Q: The target is an acylphosphatase from Bacteroidales: MKSVAITVKGRVQGVGYRFFILRHAKELGVKGFVKNLTNGDVYIEATGTPEQIDTLVKHCWSGPISSIVKEVIVEDSPNAHSSLFAIIS

The starting binder is an antibody Fv: VH: QVQLVQSGAEVKKPGASVKVSCKASGYTFTSYYINWVRQAPGQGLEWMGDINPYSGKTQYDKKFQGRVTMTRDTSISTAYMELSRLRSDDTAVYYCARSWRYPYTPKIIDVWGQGTTVTVSS VL: DIQMTQSPSFLSASVGDRVTITCRASQGINKLLAWYQQKPEKAPKRLIYAAINLASGVPSRFSGSGSGTEFTLTISSLQPEDFATYYCQQNYGTPVTFGQGTKLEIK

Where do they meet?

A: The site spans the target's helical residues from P50 to S62, the following loop, and strand residues K2, V4 and I68 to D76. Binder residues carry HC or LC for heavy or light chain, unprefixed residues are the target's, and each chain is numbered sequentially. All structures and binding changes here are computed predictions, not measurements.

Q: Is HC W100R + LC A50Y deleterious to binding?

A: Yes, it is predicted to be severely deleterious. LC A50 in CDR-L2 sits against W61, while HC W100 has no steady contact. Tyrosine may crowd W61, but the mutant has no reliable pose, and either replacement could be responsible.

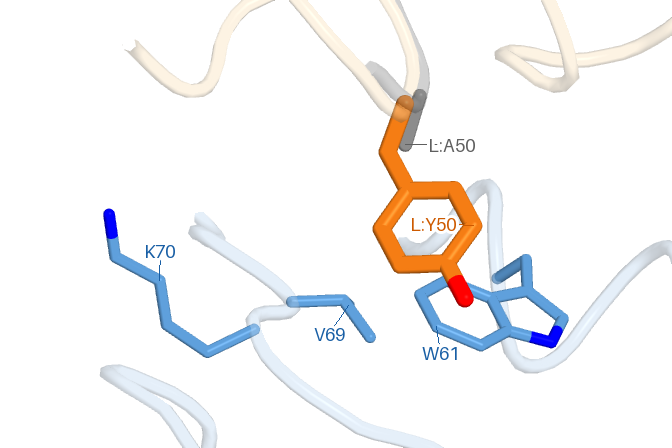
LC A50Y overlaid on the earlier pose near W61, V69 and K70, with the old side chain gray, the new orange and target residues blue. The close-ups each come from a single predicted structure, whose polar contacts are dashed; only those that persist from model to model count as bonds in the text.

Q: Is HC Y102D an improvement?

A: No, a large predicted step backward. HC Y102 in CDR-H3 rests on I73, and with aspartate the binder cannot be placed confidently. A charge probably suits this hydrophobic strand poorly.

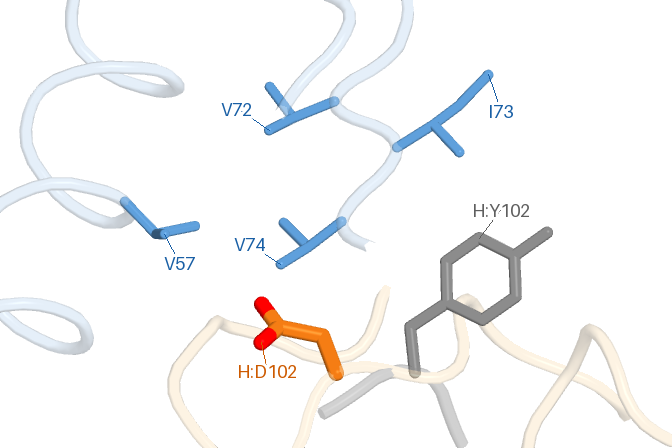
HC Y102D near target V72, I73 and V74.

Q: Would LC K31D strengthen binding?

A: No, predicted binding weakens sharply, leaving the pose uncertain. LC K31 in CDR-L1 hydrogen-bonds to the S62 backbone. Aspartate is shorter and cannot donate to a carbonyl, which may explain the loss.

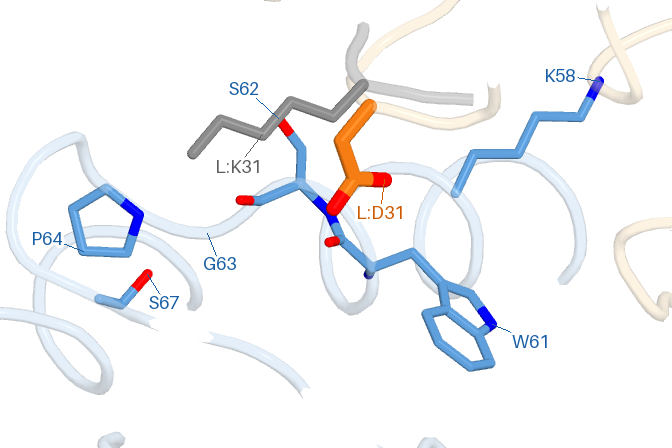
LC K31D overlaid on the earlier pose near target W61, S62 and S67.

Q: Does LC N30R + LC N53G hurt?

A: Yes, badly, in the prediction. LC N30 touches S62, while LC N53 bonds to the V69 backbone and leans on K70. Glycine has no side chain for either job, though without a dependable pose the cause stays open.

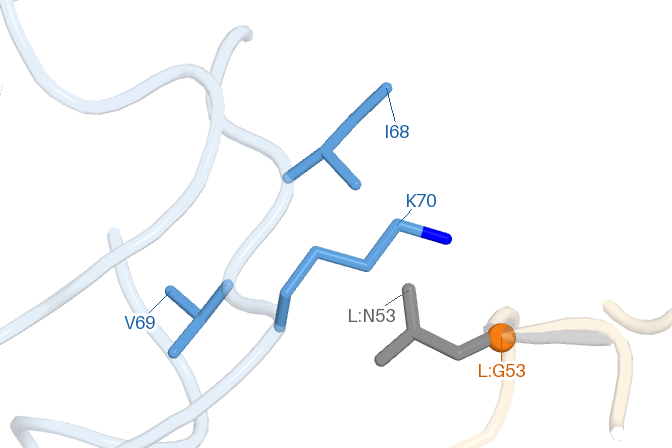
LC N53G overlaid on the earlier pose near target I68, V69 and K70.

Q: Does HC Y104M + LC Y49L improve on the start?

A: No, it is predicted to be far worse, with no settled pose. HC Y104 lies against K2, V4, P50, I53 and D54. Framework residue LC Y49 meets W61 and bonds to the K70 backbone. Losing either tyrosine could be costly.

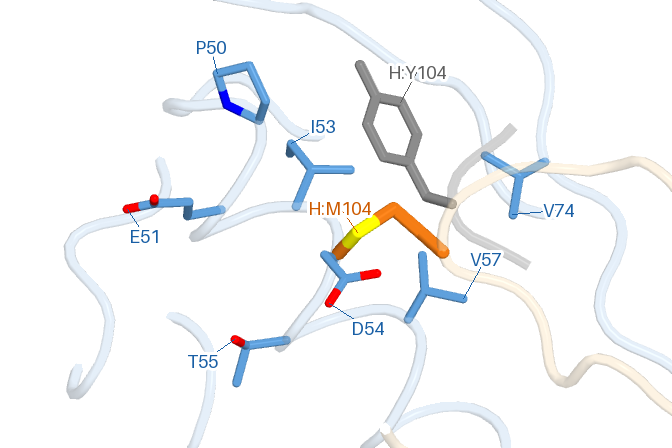
HC Y104M overlaid on the earlier pose near target P50, I53 and D54.

Q: With HC Y102Q + HC I108G, would binding get stronger?

A: No, it is expected to weaken greatly. The original residues touch I73 and W61, respectively. Glycine removes a side chain beside W61 and may loosen CDR-H3, but no trustworthy pose shows what happens.

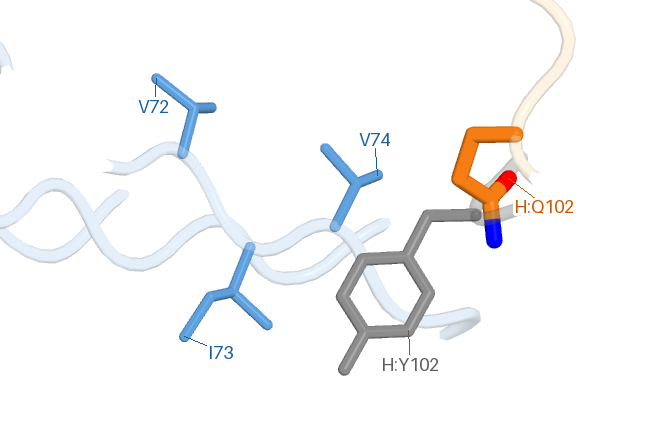
HC Y102Q overlaid on the earlier pose near target V72, I73 and V74.

Q: Is HC Y104W + LC L32F harmful?

A: Yes, the predicted harm is large, and the docking is unresolved. HC Y104 occupies the patch around I53, and LC L32 fits against K58 and W61. Both replacements add bulk, perhaps more than these spots accept.

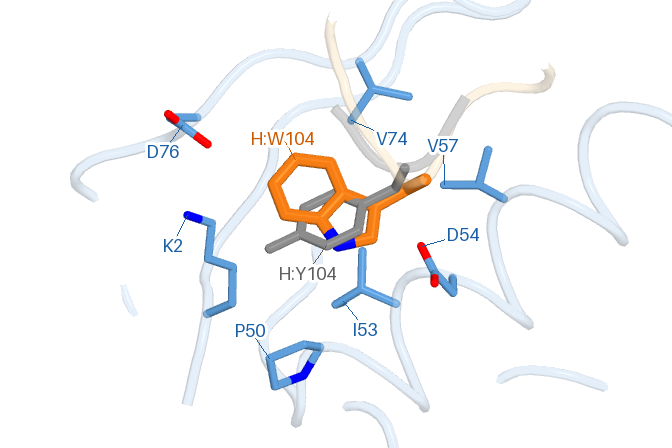
HC Y104W near target P50, I53 and D54.

Q: Is HC Y102Q + HC P103L a step forward?

A: Yes, a predicted improvement, and it becomes the working design. HC Q102 trades packing on I73 for a hydrogen bond to the V72 backbone. Where proline only grazes V74, HC L103 lies against V74 and D76. Elsewhere, HC W100 reaches W61, LC N30 bonds to the K58 backbone, and HC Y104 loses K2. Either replacement may drive the gain, but the earlier setback with HC Y102Q now points toward HC I108G.

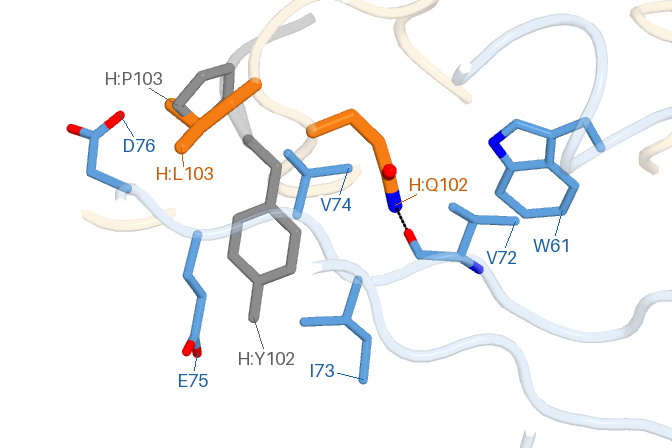
HC Y102Q + HC P103L along target V72 to D76.

Q: Would adding HC T105S + LC N30D tighten binding?

A: No, modelled binding falls steeply, with no clear pose. HC T105 only brushes V57 and W61. Aspartate cannot donate a hydrogen bond to the K58 backbone as LC N30 can, one possible cause.

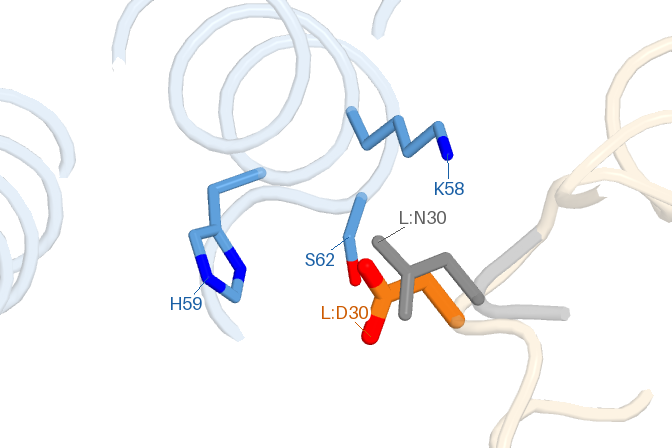
LC N30D near target K58, H59 and S62.

Q: Is HC I108Y + LC A50F deleterious?

A: Yes, strongly so by prediction. Both original side chains touch W61, so two new rings may overcrowd it. The pose is too uncertain to confirm that.

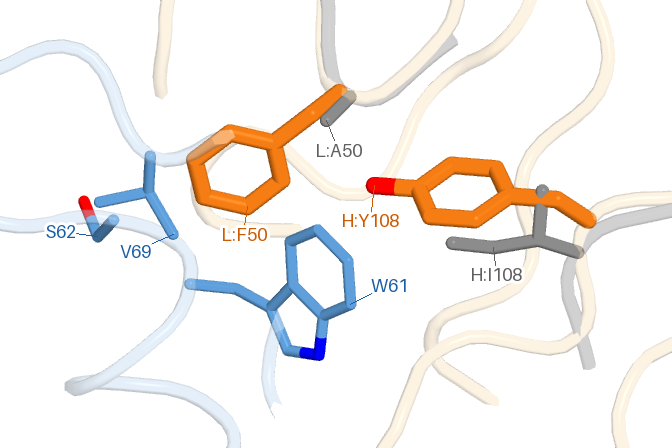
HC I108Y + LC A50F overlaid on the earlier pose near target W61, S62 and V69.

Q: Does LC N30H + LC Y49W beat the working design?

A: No, it is a major predicted setback, without a credible pose. The original residues bond to the backbones of K58 and K70, respectively. Differently shaped rings may fail to preserve those bonds.

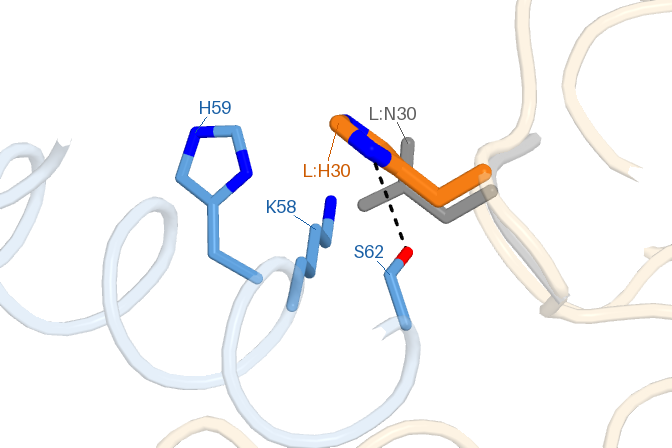
LC N30H near target K58, H59 and S62.

Q: Would LC A50K + LC N53W bind more strongly?

A: No, much more weakly, the prediction says. Alanine against W61 becomes a long, charged residue, and the amide bonded to V69 becomes a bulky ring. CDR-L2 may lack room, though no firm pose emerges.

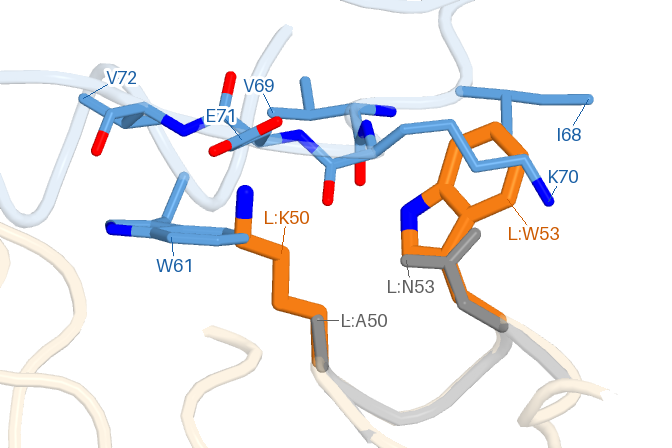
LC A50K + LC N53W overlaid on the earlier pose near target W61, V69 and K70.

Q: Does HC I108Q + LC K31R damage binding?

A: No, it is predicted to be highly advantageous, and both replacements join the working design. LC K31 by now only rests on S62, whereas arginine also bonds to the backbones of S62, I65 and S67. Its several donors plausibly suit the loop's carbonyls. HC Q108 keeps isoleucine's contact with W61, HC Q102 gains packing and a backbone bond at V74, and HC W100 leaves W61. The contacts suggest arginine matters, but no mutant isolates it.

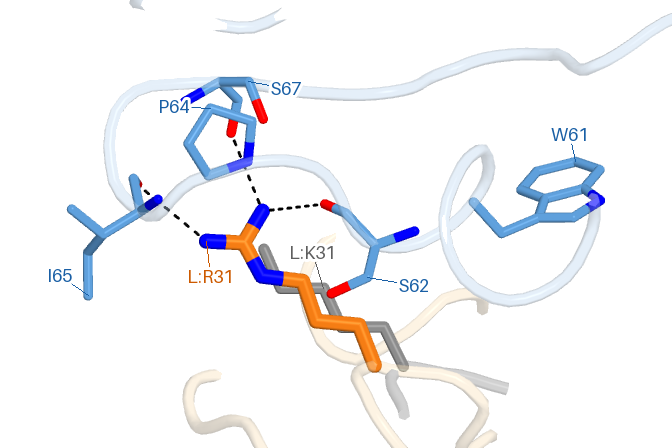
LC K31R near target S62, I65 and S67.

Q: Is HC Y104E + LC N53F an improvement?

A: No, a long predicted step backward, with no reliable placement. Glutamate would bring negative charge beside D54 and hydrophobic V4, P50 and I53, while phenylalanine's side chain cannot bond to V69. Either could account for it.

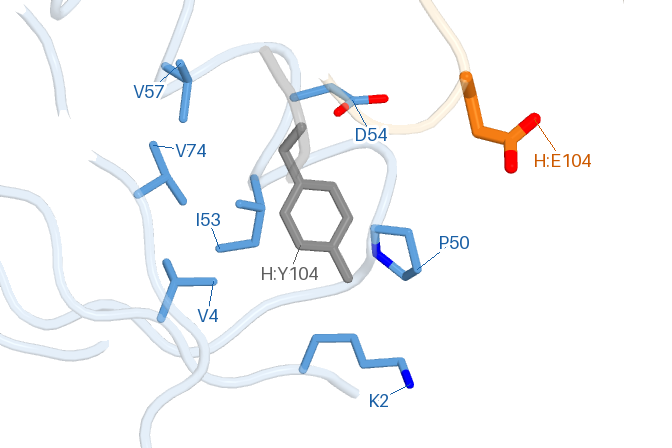
HC Y104E overlaid on the earlier pose near target V4, P50, I53 and D54.

Q: If the binder carried LC N30L, would binding strengthen?

A: Yes, it is predicted to strengthen, and the replacement is kept. LC N30 at this stage touches only S62. Leucine spans K58, H59 and S62, and LC Y49 regains contact with W61. Nonpolar bulk seems to cover this helix surface better.

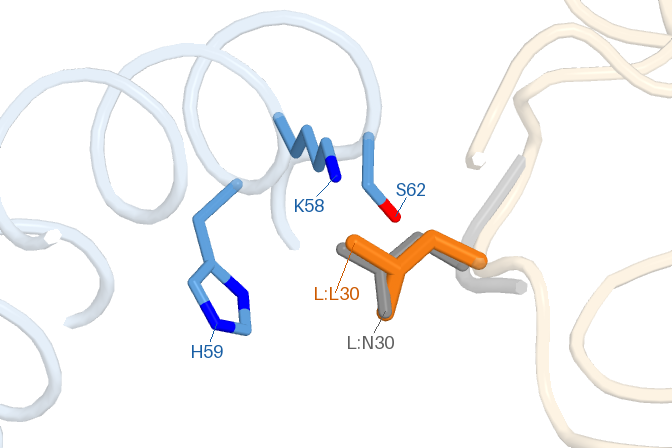
LC N30L near target K58, H59 and S62.

Q: Is HC Y104F + LC R31F detrimental?

A: Yes, the computed loss is large and the pose doubtful. HC F104 keeps the ring but lacks the hydroxyl, and LC F31 cannot reproduce arginine's bonds to the loop. The latter looks likelier to matter, though the effects are not separated.

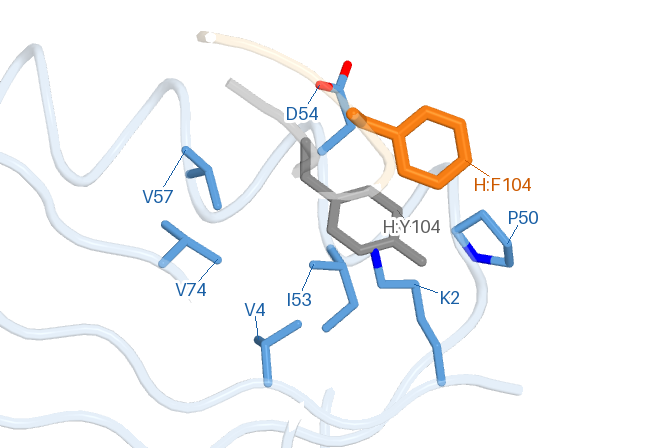
HC Y104F near target V4, P50, I53 and D54.

Q: Does LC L30T improve on the working design?

A: No, it is a predicted step backward, so leucine stays. Threonine holds S62 but loses K58 and H59, and LC Y49 slips off W61. The shorter side chain apparently cannot reach across the helix.

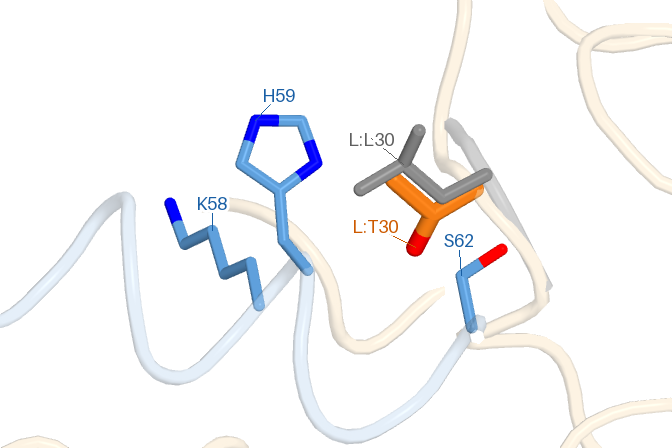
LC L30T near target K58, H59 and S62.

Q: Would HC Y104M + HC T105I make binding stronger?

A: No, predicted binding is far weaker. Methionine gives up tyrosine's packing on V4, P50, I53 and D54, merely skimming K2, D54 and V57. HC I105 meets K58, where threonine grazes V57, W61 and V74, but that apparently does not compensate.

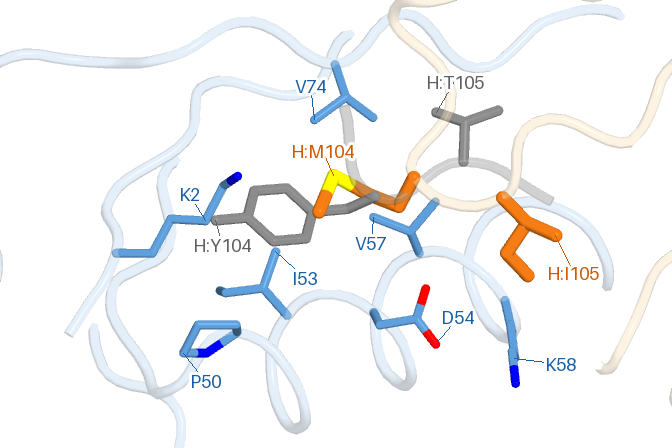
HC Y104M + HC T105I near target I53, D54, V57 and K58.

Q: Which design is best overall?

A: The one carrying HC Y102Q + HC P103L + HC I108Q + LC N30L + LC K31R, which has a confidently modelled interface and is predicted to bind far better than the start: VH: QVQLVQSGAEVKKPGASVKVSCKASGYTFTSYYINWVRQAPGQGLEWMGDINPYSGKTQYDKKFQGRVTMTRDTSISTAYMELSRLRSDDTAVYYCARSWRQLYTPKQIDVWGQGTTVTVSS VL: DIQMTQSPSFLSASVGDRVTITCRASQGILRLLAWYQQKPEKAPKRLIYAAINLASGVPSRFSGSGSGTEFTLTISSLQPEDFATYYCQQNYGTPVTFGQGTKLEIK

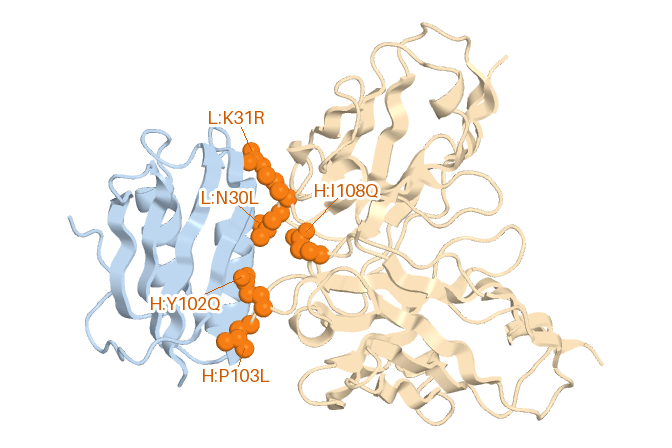
The final complex, with the target pale blue, the binder pale orange and side chains that differ from the start as orange spheres.

Q: What does this target want from a binder?

A: The predictions favor hydrogen bonds to its exposed backbone: HC Q102 to V72 and V74, LC R31 to S62, I65 and S67, LC N53 to V69, and LC Y49 to K70. For packing, they favor tyrosine at HC 104 on the patch around I53, leucine at HC 103 beside D76, and leucine at LC 30 across K58, H59 and S62. LC Y92 holds K58, while HC P106, LC L32, LC Y49 and the small LC A50 surround W61.

They disfavor aspartate at HC 102 or LC 31 and the shorter threonine at LC 30. Less certainly, because the evidence comes from paired replacements, they argue against adding bulk around W61 or replacing HC Y104, LC Y49 or LC N53.